# Reshaping a nanobody against Photorhabdus acylphosphatase

The target was acylphosphatase from Photorhabdus laumondii subsp. laumondii.

Target sequence: MIKYGVTIYVYGRVQGVGFRYQTFRWAKLNRLTGYVCNLHDGSVKIVAYGDSEQLNTLTHWLEQGGPPGARIDNFSSQSCAVEDIADFIVRH

Starting nanobody, numbered sequentially along the chain: QVQLVESGGGSVQAGGSLRLSCAASGSTSRLQTLAWFRQAPGKGREGVAVIASSPYYADAVKGRFTISQDNAKNTLYLQMNSLKPEDTAMYYCAATLILLPAGLVYVPGLYYYWGQGTQVTVSS

Predicted starting complex, target first:
Amino acid sequence: MIKYGVTIYVYGRVQGVGFRYQTFRWAKLNRLTGYVCNLHDGSVKIVAYGDSEQLNTLTHWLEQGGPPGARIDNFSSQSCAVEDIADFIVRH
Amino acid sequence: QVQLVESGGGSVQAGGSLRLSCAASGSTSRLQTLAWFRQAPGKGREGVAVIASSPYYADAVKGRFTISQDNAKNTLYLQMNSLKPEDTAMYYCAATLILLPAGLVYVPGLYYYWGQGTQVTVSS
């Protein structure tokens, strides 16, 4: 299986509302690797590695509103280099 | 949700021109990479032209095909000049939310949204 990487920046009411934990749970269920973290500007960064179907499913999930309890106003997605991370974690 | 609908296909003689259109509707503002792919009978889908950070063209169509989009990003075009019998294929509009680099723009699996296709037939 060929793996790809995506970096996603998510804007809105996305910090302090359980967004990172819900994303972590969703990513584990969908067998993605990578991490999610809060950024100082109030946005959330998601870095995910997986095959094309897994990454498309992730971006589609965010387009449909992502985690319950958050309000996504916008997000952008761009390809990034694959890193050898064995798990999906919340990074602080 | 994004829906893509192609139009403008048809039959032409070699040397002729066609202009393909792809009307996009729905939540189109987050689309980052837009492309035309084609598939000839018995072959896999191949990338033809892509708009990402810049336009990209397959070698077989450089100088003959031009990809463009209108300012509202709701319609993608493929101007096809100097058509050859080898250009005969079903042409597909495709899009993804992921901004793809040059090395990945021709990978069909990275495109989430696809149109139903429009047939182009070029006779000798």

All structures and effects described here were computed, not measured by experiment.

## CDR1 and CDR3 along the target helix

The first mutant was Arg30→Phe/Leu97→His/Gly109→Ser. In CDR1, Arg30 had formed a salt bridge with target Glu63, hydrogen-bonded to Asn74 and the Asp73 backbone, and rested against Phe75. In CDR3, Leu97 had touched target Thr59 and Phe75, while the Gly109 backbone bonded to Ser52 and Asn56. Once these changes were made, the predicted interaction stayed about level, and the starting design remained the incumbent, the best so far.

Phe30 lay against target Glu63, Asn74 and Phe75, His97 hydrogen-bonded to Thr59, and Ser109 to Ser52. Binder Gln1 and Ser27 picked up bonds to Glu63, while binder Ile98 left Thr59. These gains may have merely offset the loss of the arginine's polar contacts.

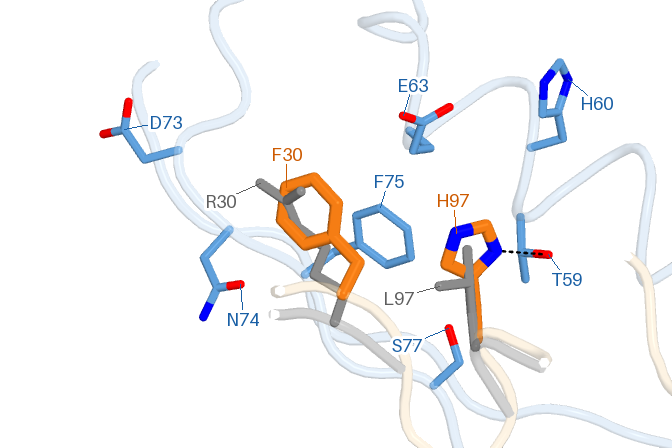
Arg30→Phe and Leu97→His near target Thr59, Glu63, Asn74 and Phe75, with old side chains in gray, new ones in orange and target residues in blue. Here and below, any dashes link polar atoms that lie close in one sampled model; the discussion ignores those that don't recur across predictions.

Ser29→Gln/Arg30→Phe/Leu97→His replaced the same arginine and leucine, along with a CDR1 serine that had no steady target contact. The computed verdict was beneficial, and this mutant became the incumbent.

Phe30, Gln1, Ser27 and Ile98 behaved as in the previous mutant, but His97 now hydrogen-bonded to target Glu63 as well as Thr59. Several neutral partners had replaced the salt bridge, which plausibly suited the glutamate. Gln29 made no steady contact, and no single change could be given the credit.

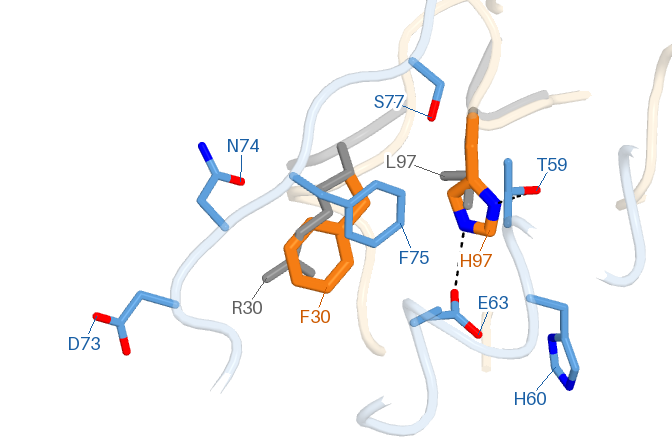
Leu97→His and Arg30→Phe beside target Thr59, Glu63, Asn74 and Phe75.

Gly109→Ser was then made alone, at the glycine whose backbone bonded to target Ser52 and Asn56. According to the structural model, it increased binding and was carried forward. The serine kept the backbone bonds and added its own to target Ser52, probably because a small hydroxyl could reach the helix without crowding it. The new incumbent differed from the first mutant only by Gln29, suggesting a contribution from that residue that its contacts did not explain.

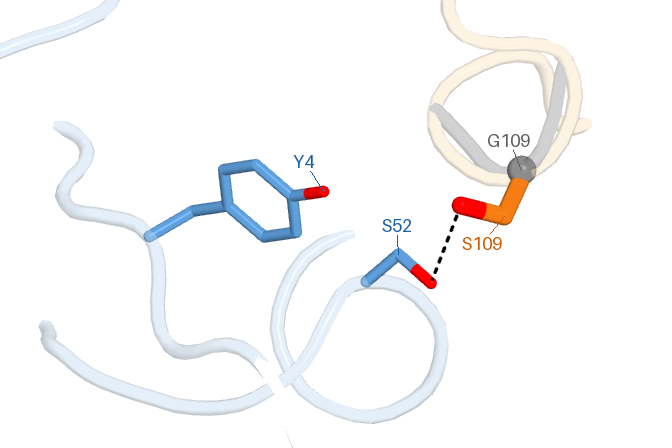
Gly109→Ser near target Tyr4 and Ser52.

Thr96→Ser removed a methyl group from a CDR3 residue that had hydrogen-bonded to target Asn56. The change was predicted to help binding and joined the incumbent. Ser96 itself had no steady target contact. Elsewhere, binder Tyr113 settled against target Glu63, and binder His97 lost touch with Phe75. The benefit was probably indirect, with the unbranched side chain letting the loop sit differently.

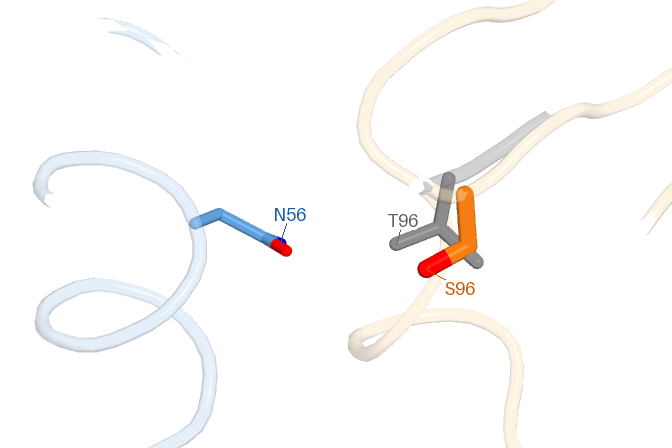
Thr96→Ser beside target Asn56.

## CDR3 around target Tyr4 and Asn56

Leu110→Ile altered a residue that had nestled against target Tyr4 and Ser52. With this change, binding was likely to be poorer, so leucine stayed. Ile110 still touched Tyr4 but no longer Ser52. The two side chains are equally large, but isoleucine branches nearer the backbone, and that shape apparently could not span both partners.

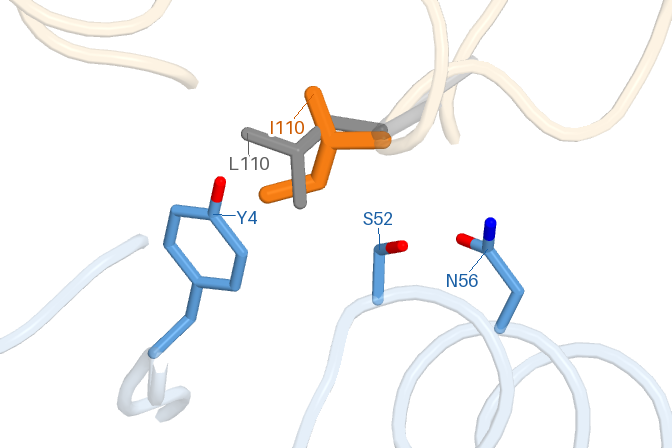
Leu110→Ile among target Tyr4, Ser52 and Asn56.

Tyr111→Phe took the hydroxyl from a ring that had only grazed target Asn56. Once it was gone, the modelled interaction was preserved, and the incumbent stood. Phe111 was just as peripheral, so the hydroxyl seemed to contribute little.

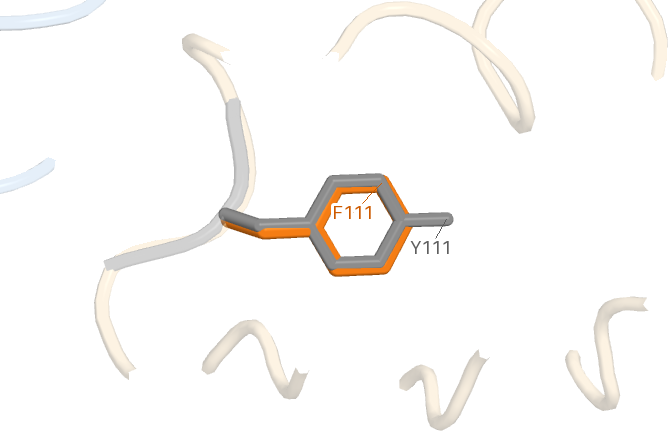
Tyr111→Phe, with no target residue close enough to be drawn.

Val107→Ile lengthened a side chain that had scarcely reached target Tyr4. The predicted effect was inconsequential, and the change was not kept. Ile107 did make fuller contact with the tyrosine, but a little extra hydrophobic contact was apparently too small a gain to matter.

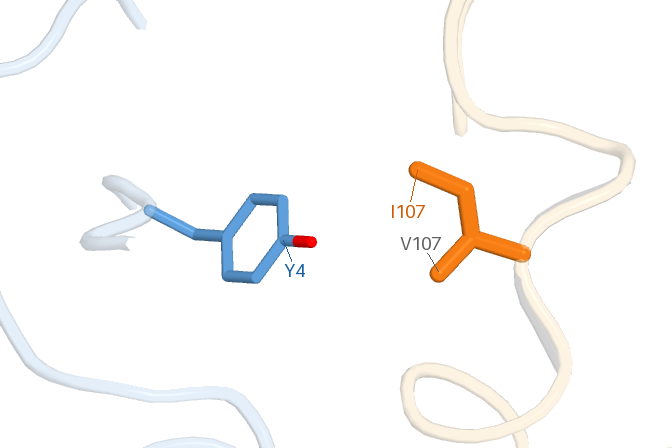
Val107→Ile next to target Tyr4.

## The target strand from Asp73 to Ser79

Gln32→Leu replaced a CDR1 residue that had lightly brushed target Ser76 and Ser77. In the model, it left binding essentially unaffected, and Gln32 was retained. The leucine leaned on Ser76, but a small polar serine probably offered it little hydrophobic surface to bury.

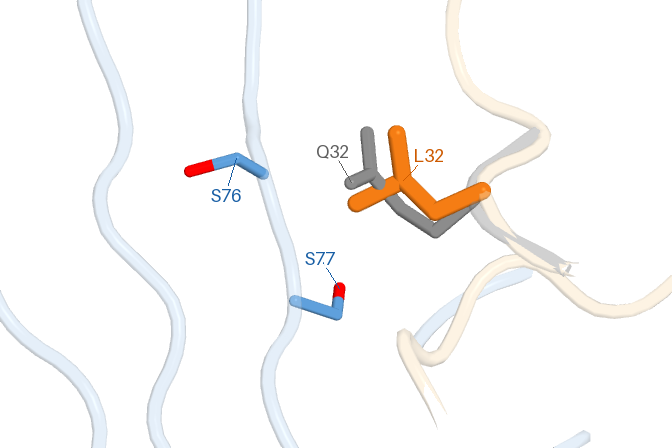
Gln32→Leu by target Ser76 and Ser77.

Ser27→Gly/Leu99→Ile/Ser109→Gly touched three separate sites. Ser27 had hydrogen-bonded to target Glu63, and Ser109 to Ser52. Leu99 had paired its backbone with those of target Ser77 and Ser79 while resting on Gln78. The combination was predicted to hurt binding and was dropped.

Ile99 kept the leucine's contacts, and binder Ile98 gained one with Ser77. However, neither glycine could supply a side-chain hydrogen bond, and binder Gln1 also lost its bond to Glu63. Those losses were the likely cause, consistent with the earlier benefit of Ser109, though the three changes were not separated here.

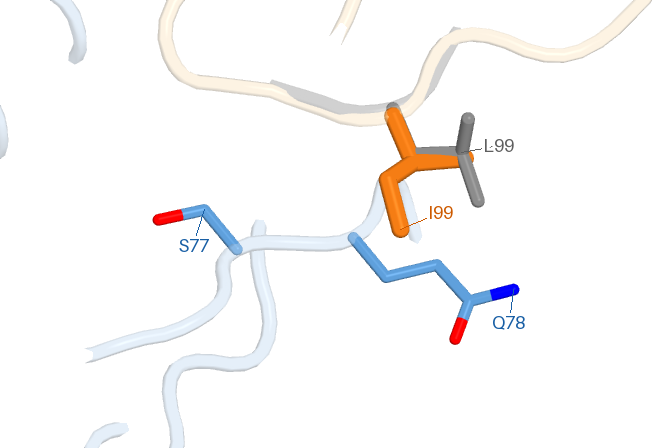
Leu99→Ile alongside target Ser77 and Gln78.

Gln29→Tyr put a ring where the glutamine had only skimmed target Asn74. Binding was expected to be comparable, so the incumbent was unchanged. Tyr29 lay against target Asn74 and Phe75, but binder Ser27 lost its hold on Glu63 and binder Phe30 left Asn74. CDR1 seemed to have traded one set of contacts for another.

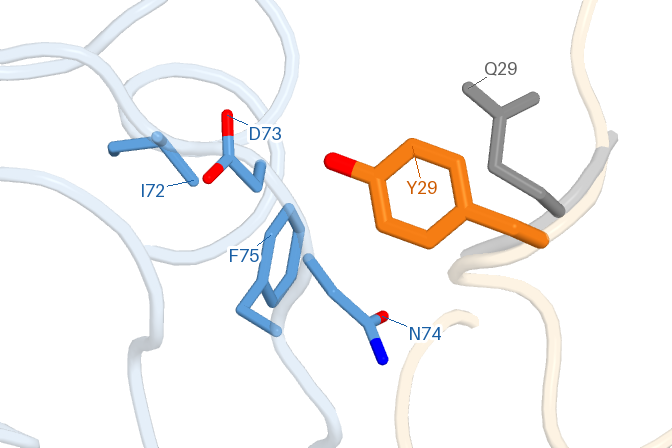
Gln29→Tyr near target Asp73, Asn74 and Phe75.

Phe30→Leu removed the ring that had covered target Glu63, Asn74 and Phe75. Once it was replaced, the predicted interaction was undermined, and Phe30 stayed. Leu30 touched the same residues, so the identity of its partners did not explain the loss. A broad, flat ring may have fitted this patch, including the aromatic Phe75, more closely than a smaller branched chain.

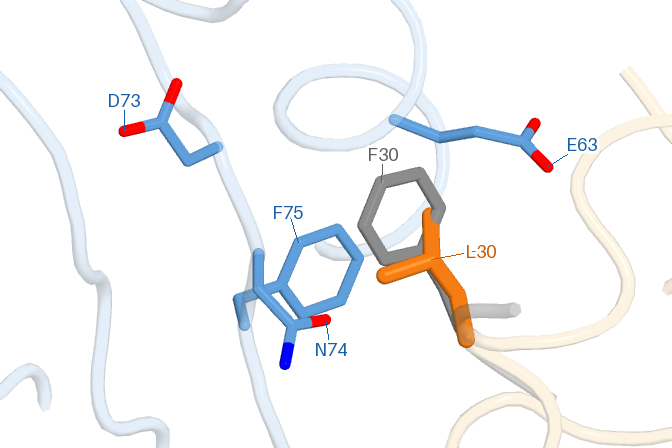
Phe30→Leu facing target Glu63, Asn74 and Phe75.

## CDR3 side chains across helix and sheet

Tyr112→Trp enlarged a ring that had sat on the target helix at Asn56 and His60. The computed verdict was detrimental, and the tyrosine was kept. Trp112 held both contacts, reached target Thr57 and added a hydrogen bond to His60. These gains did not account for the result, though the bulkier ring may have strained the surrounding fit.

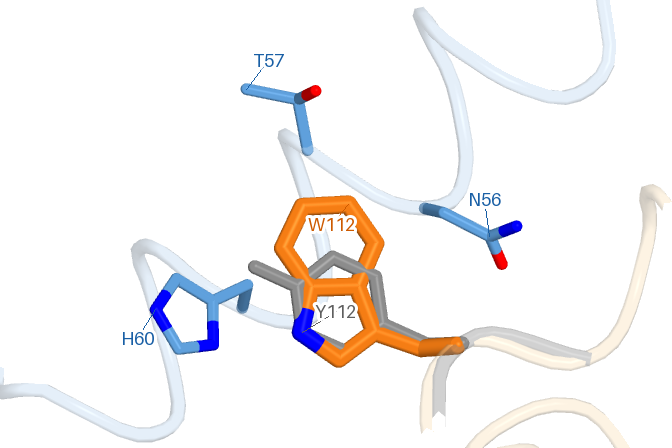
Tyr112→Trp against target Asn56, Thr57 and His60.

Ile98→Gln introduced a polar group where the isoleucine had wedged against target Val6, Gln78 and Ser79. According to the model, it decreased binding and was discarded. Gln98 kept only the Val6 contact and gained no hydrogen bond to the target. The site probably needed a compact hydrophobic side chain and offered an amide nothing in return.

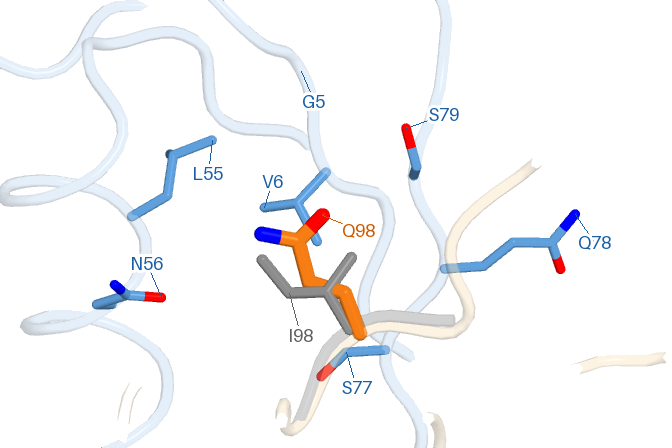
Ile98→Gln among target Val6, Leu55, Gln78 and Ser79.

Tyr111→Lys returned to the ring that had made only glancing contact with target Asn56. This change was predicted to hurt binding severely and was rejected. The model could not place the mutant on the target with confidence, so no new contacts could be read. Since phenylalanine had been tolerated, the ring may have supported the fold of CDR3 in a way that a flexible, charged lysine could not.

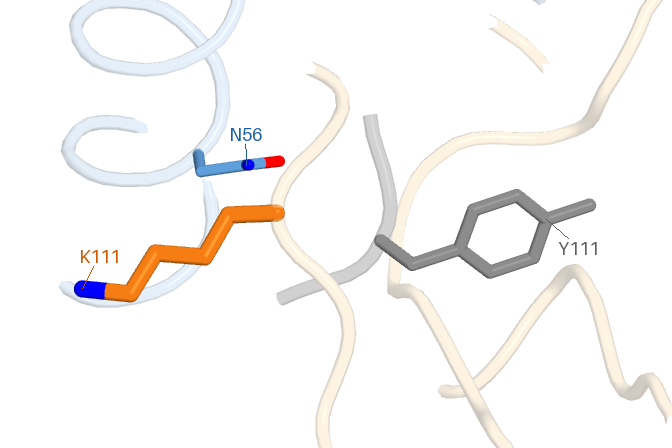
Tyr111→Lys near target Asn56.

## Around target Glu63

Tyr113→Asp replaced a CDR3 residue that had both leaned on target Glu63 and hydrogen-bonded to it. With aspartate there, binding was likely to be poorer, and the incumbent held. Asp113 made no steady target contact, and binder Ser27 and His97 also lost their bonds to Glu63. The short, negative side chain probably both fell short of the glutamate and repelled it, unsettling the neighboring bonds.

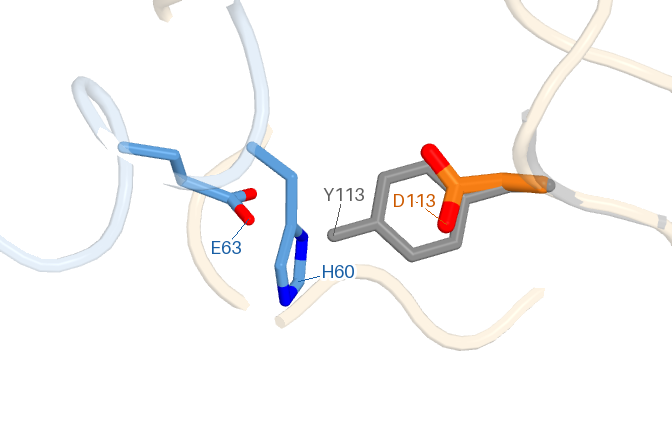
Tyr113→Asp near target His60 and Glu63.

Phe30→Tyr added a hydroxyl to the ring lying on target Glu63, Asn74 and Phe75. Once it was added, the modelled interaction remained about the same, and phenylalanine was retained. Tyr30 had the same partners and formed no new hydrogen bond to the target. Taken with the leucine mutant, this suggested that the ring was what mattered.

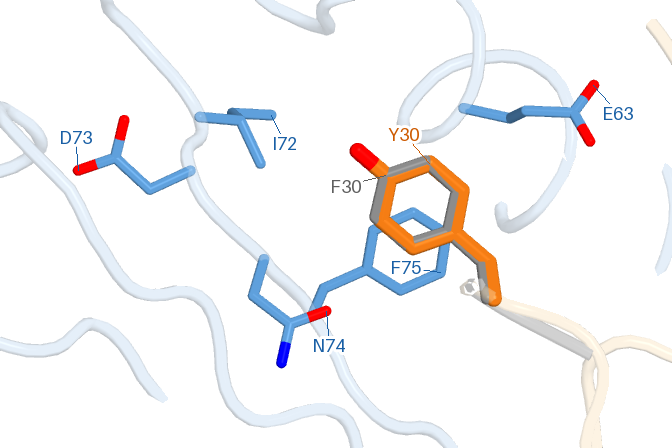
Phe30→Tyr beside target Glu63, Asn74 and Phe75.

## The interface as a whole

The best design carried Ser29→Gln/Arg30→Phe/Thr96→Ser/Leu97→His/Gly109→Ser. It was predicted to bind far better than the starting nanobody, with a confidently modelled interface.

Final sequence: QVQLVESGGGSVQAGGSLRLSCAASGSTQFLQTLAWFRQAPGKGREGVAVIASSPYYADAVKGRFTISQDNAKNTLYLQMNSLKPEDTAMYYCAASHILLPAGLVYVPSLYYYWGQGTQVTVSS

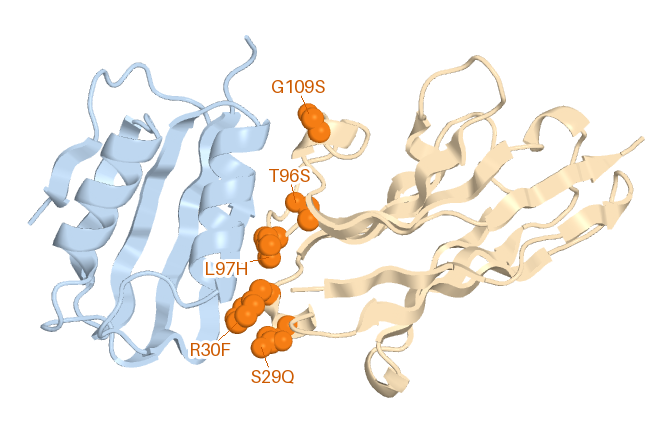
The final complex, with the target in pale blue, the binder in pale orange and the side chains that differ from the start as orange spheres.

On the target helix, the predictions favored surrounding Glu63 with neutral hydrogen-bonding partners: binder Ser27, His97, Tyr113 and the Gln1 backbone, with His97 also bonding to target Thr59. They favored an aromatic ring at binder position 30, tyrosine at 112 against target Asn56 and His60, and serine at 109 for target Ser52. Serine at 96 and an aromatic ring at 111 were preferred despite little direct contact.

On the target sheet, the modelled interface relied on binder Leu99 pairing its backbone with Ser77 and Ser79, and on hydrophobic side chains of the right shape: Ile98 against Val6, Gln78 and Ser79, and Leu110 between Tyr4 and the helix. Binder Pro101 and Leu104 added contacts but were never varied.

The predictions disfavored lysine at binder position 111 most strongly. They also argued against a negative charge at 113, a polar amide at 98, leucine at 30, isoleucine at 110 and tryptophan at 112. Extra contact from positions 29, 32 and 107 brought no predicted gain.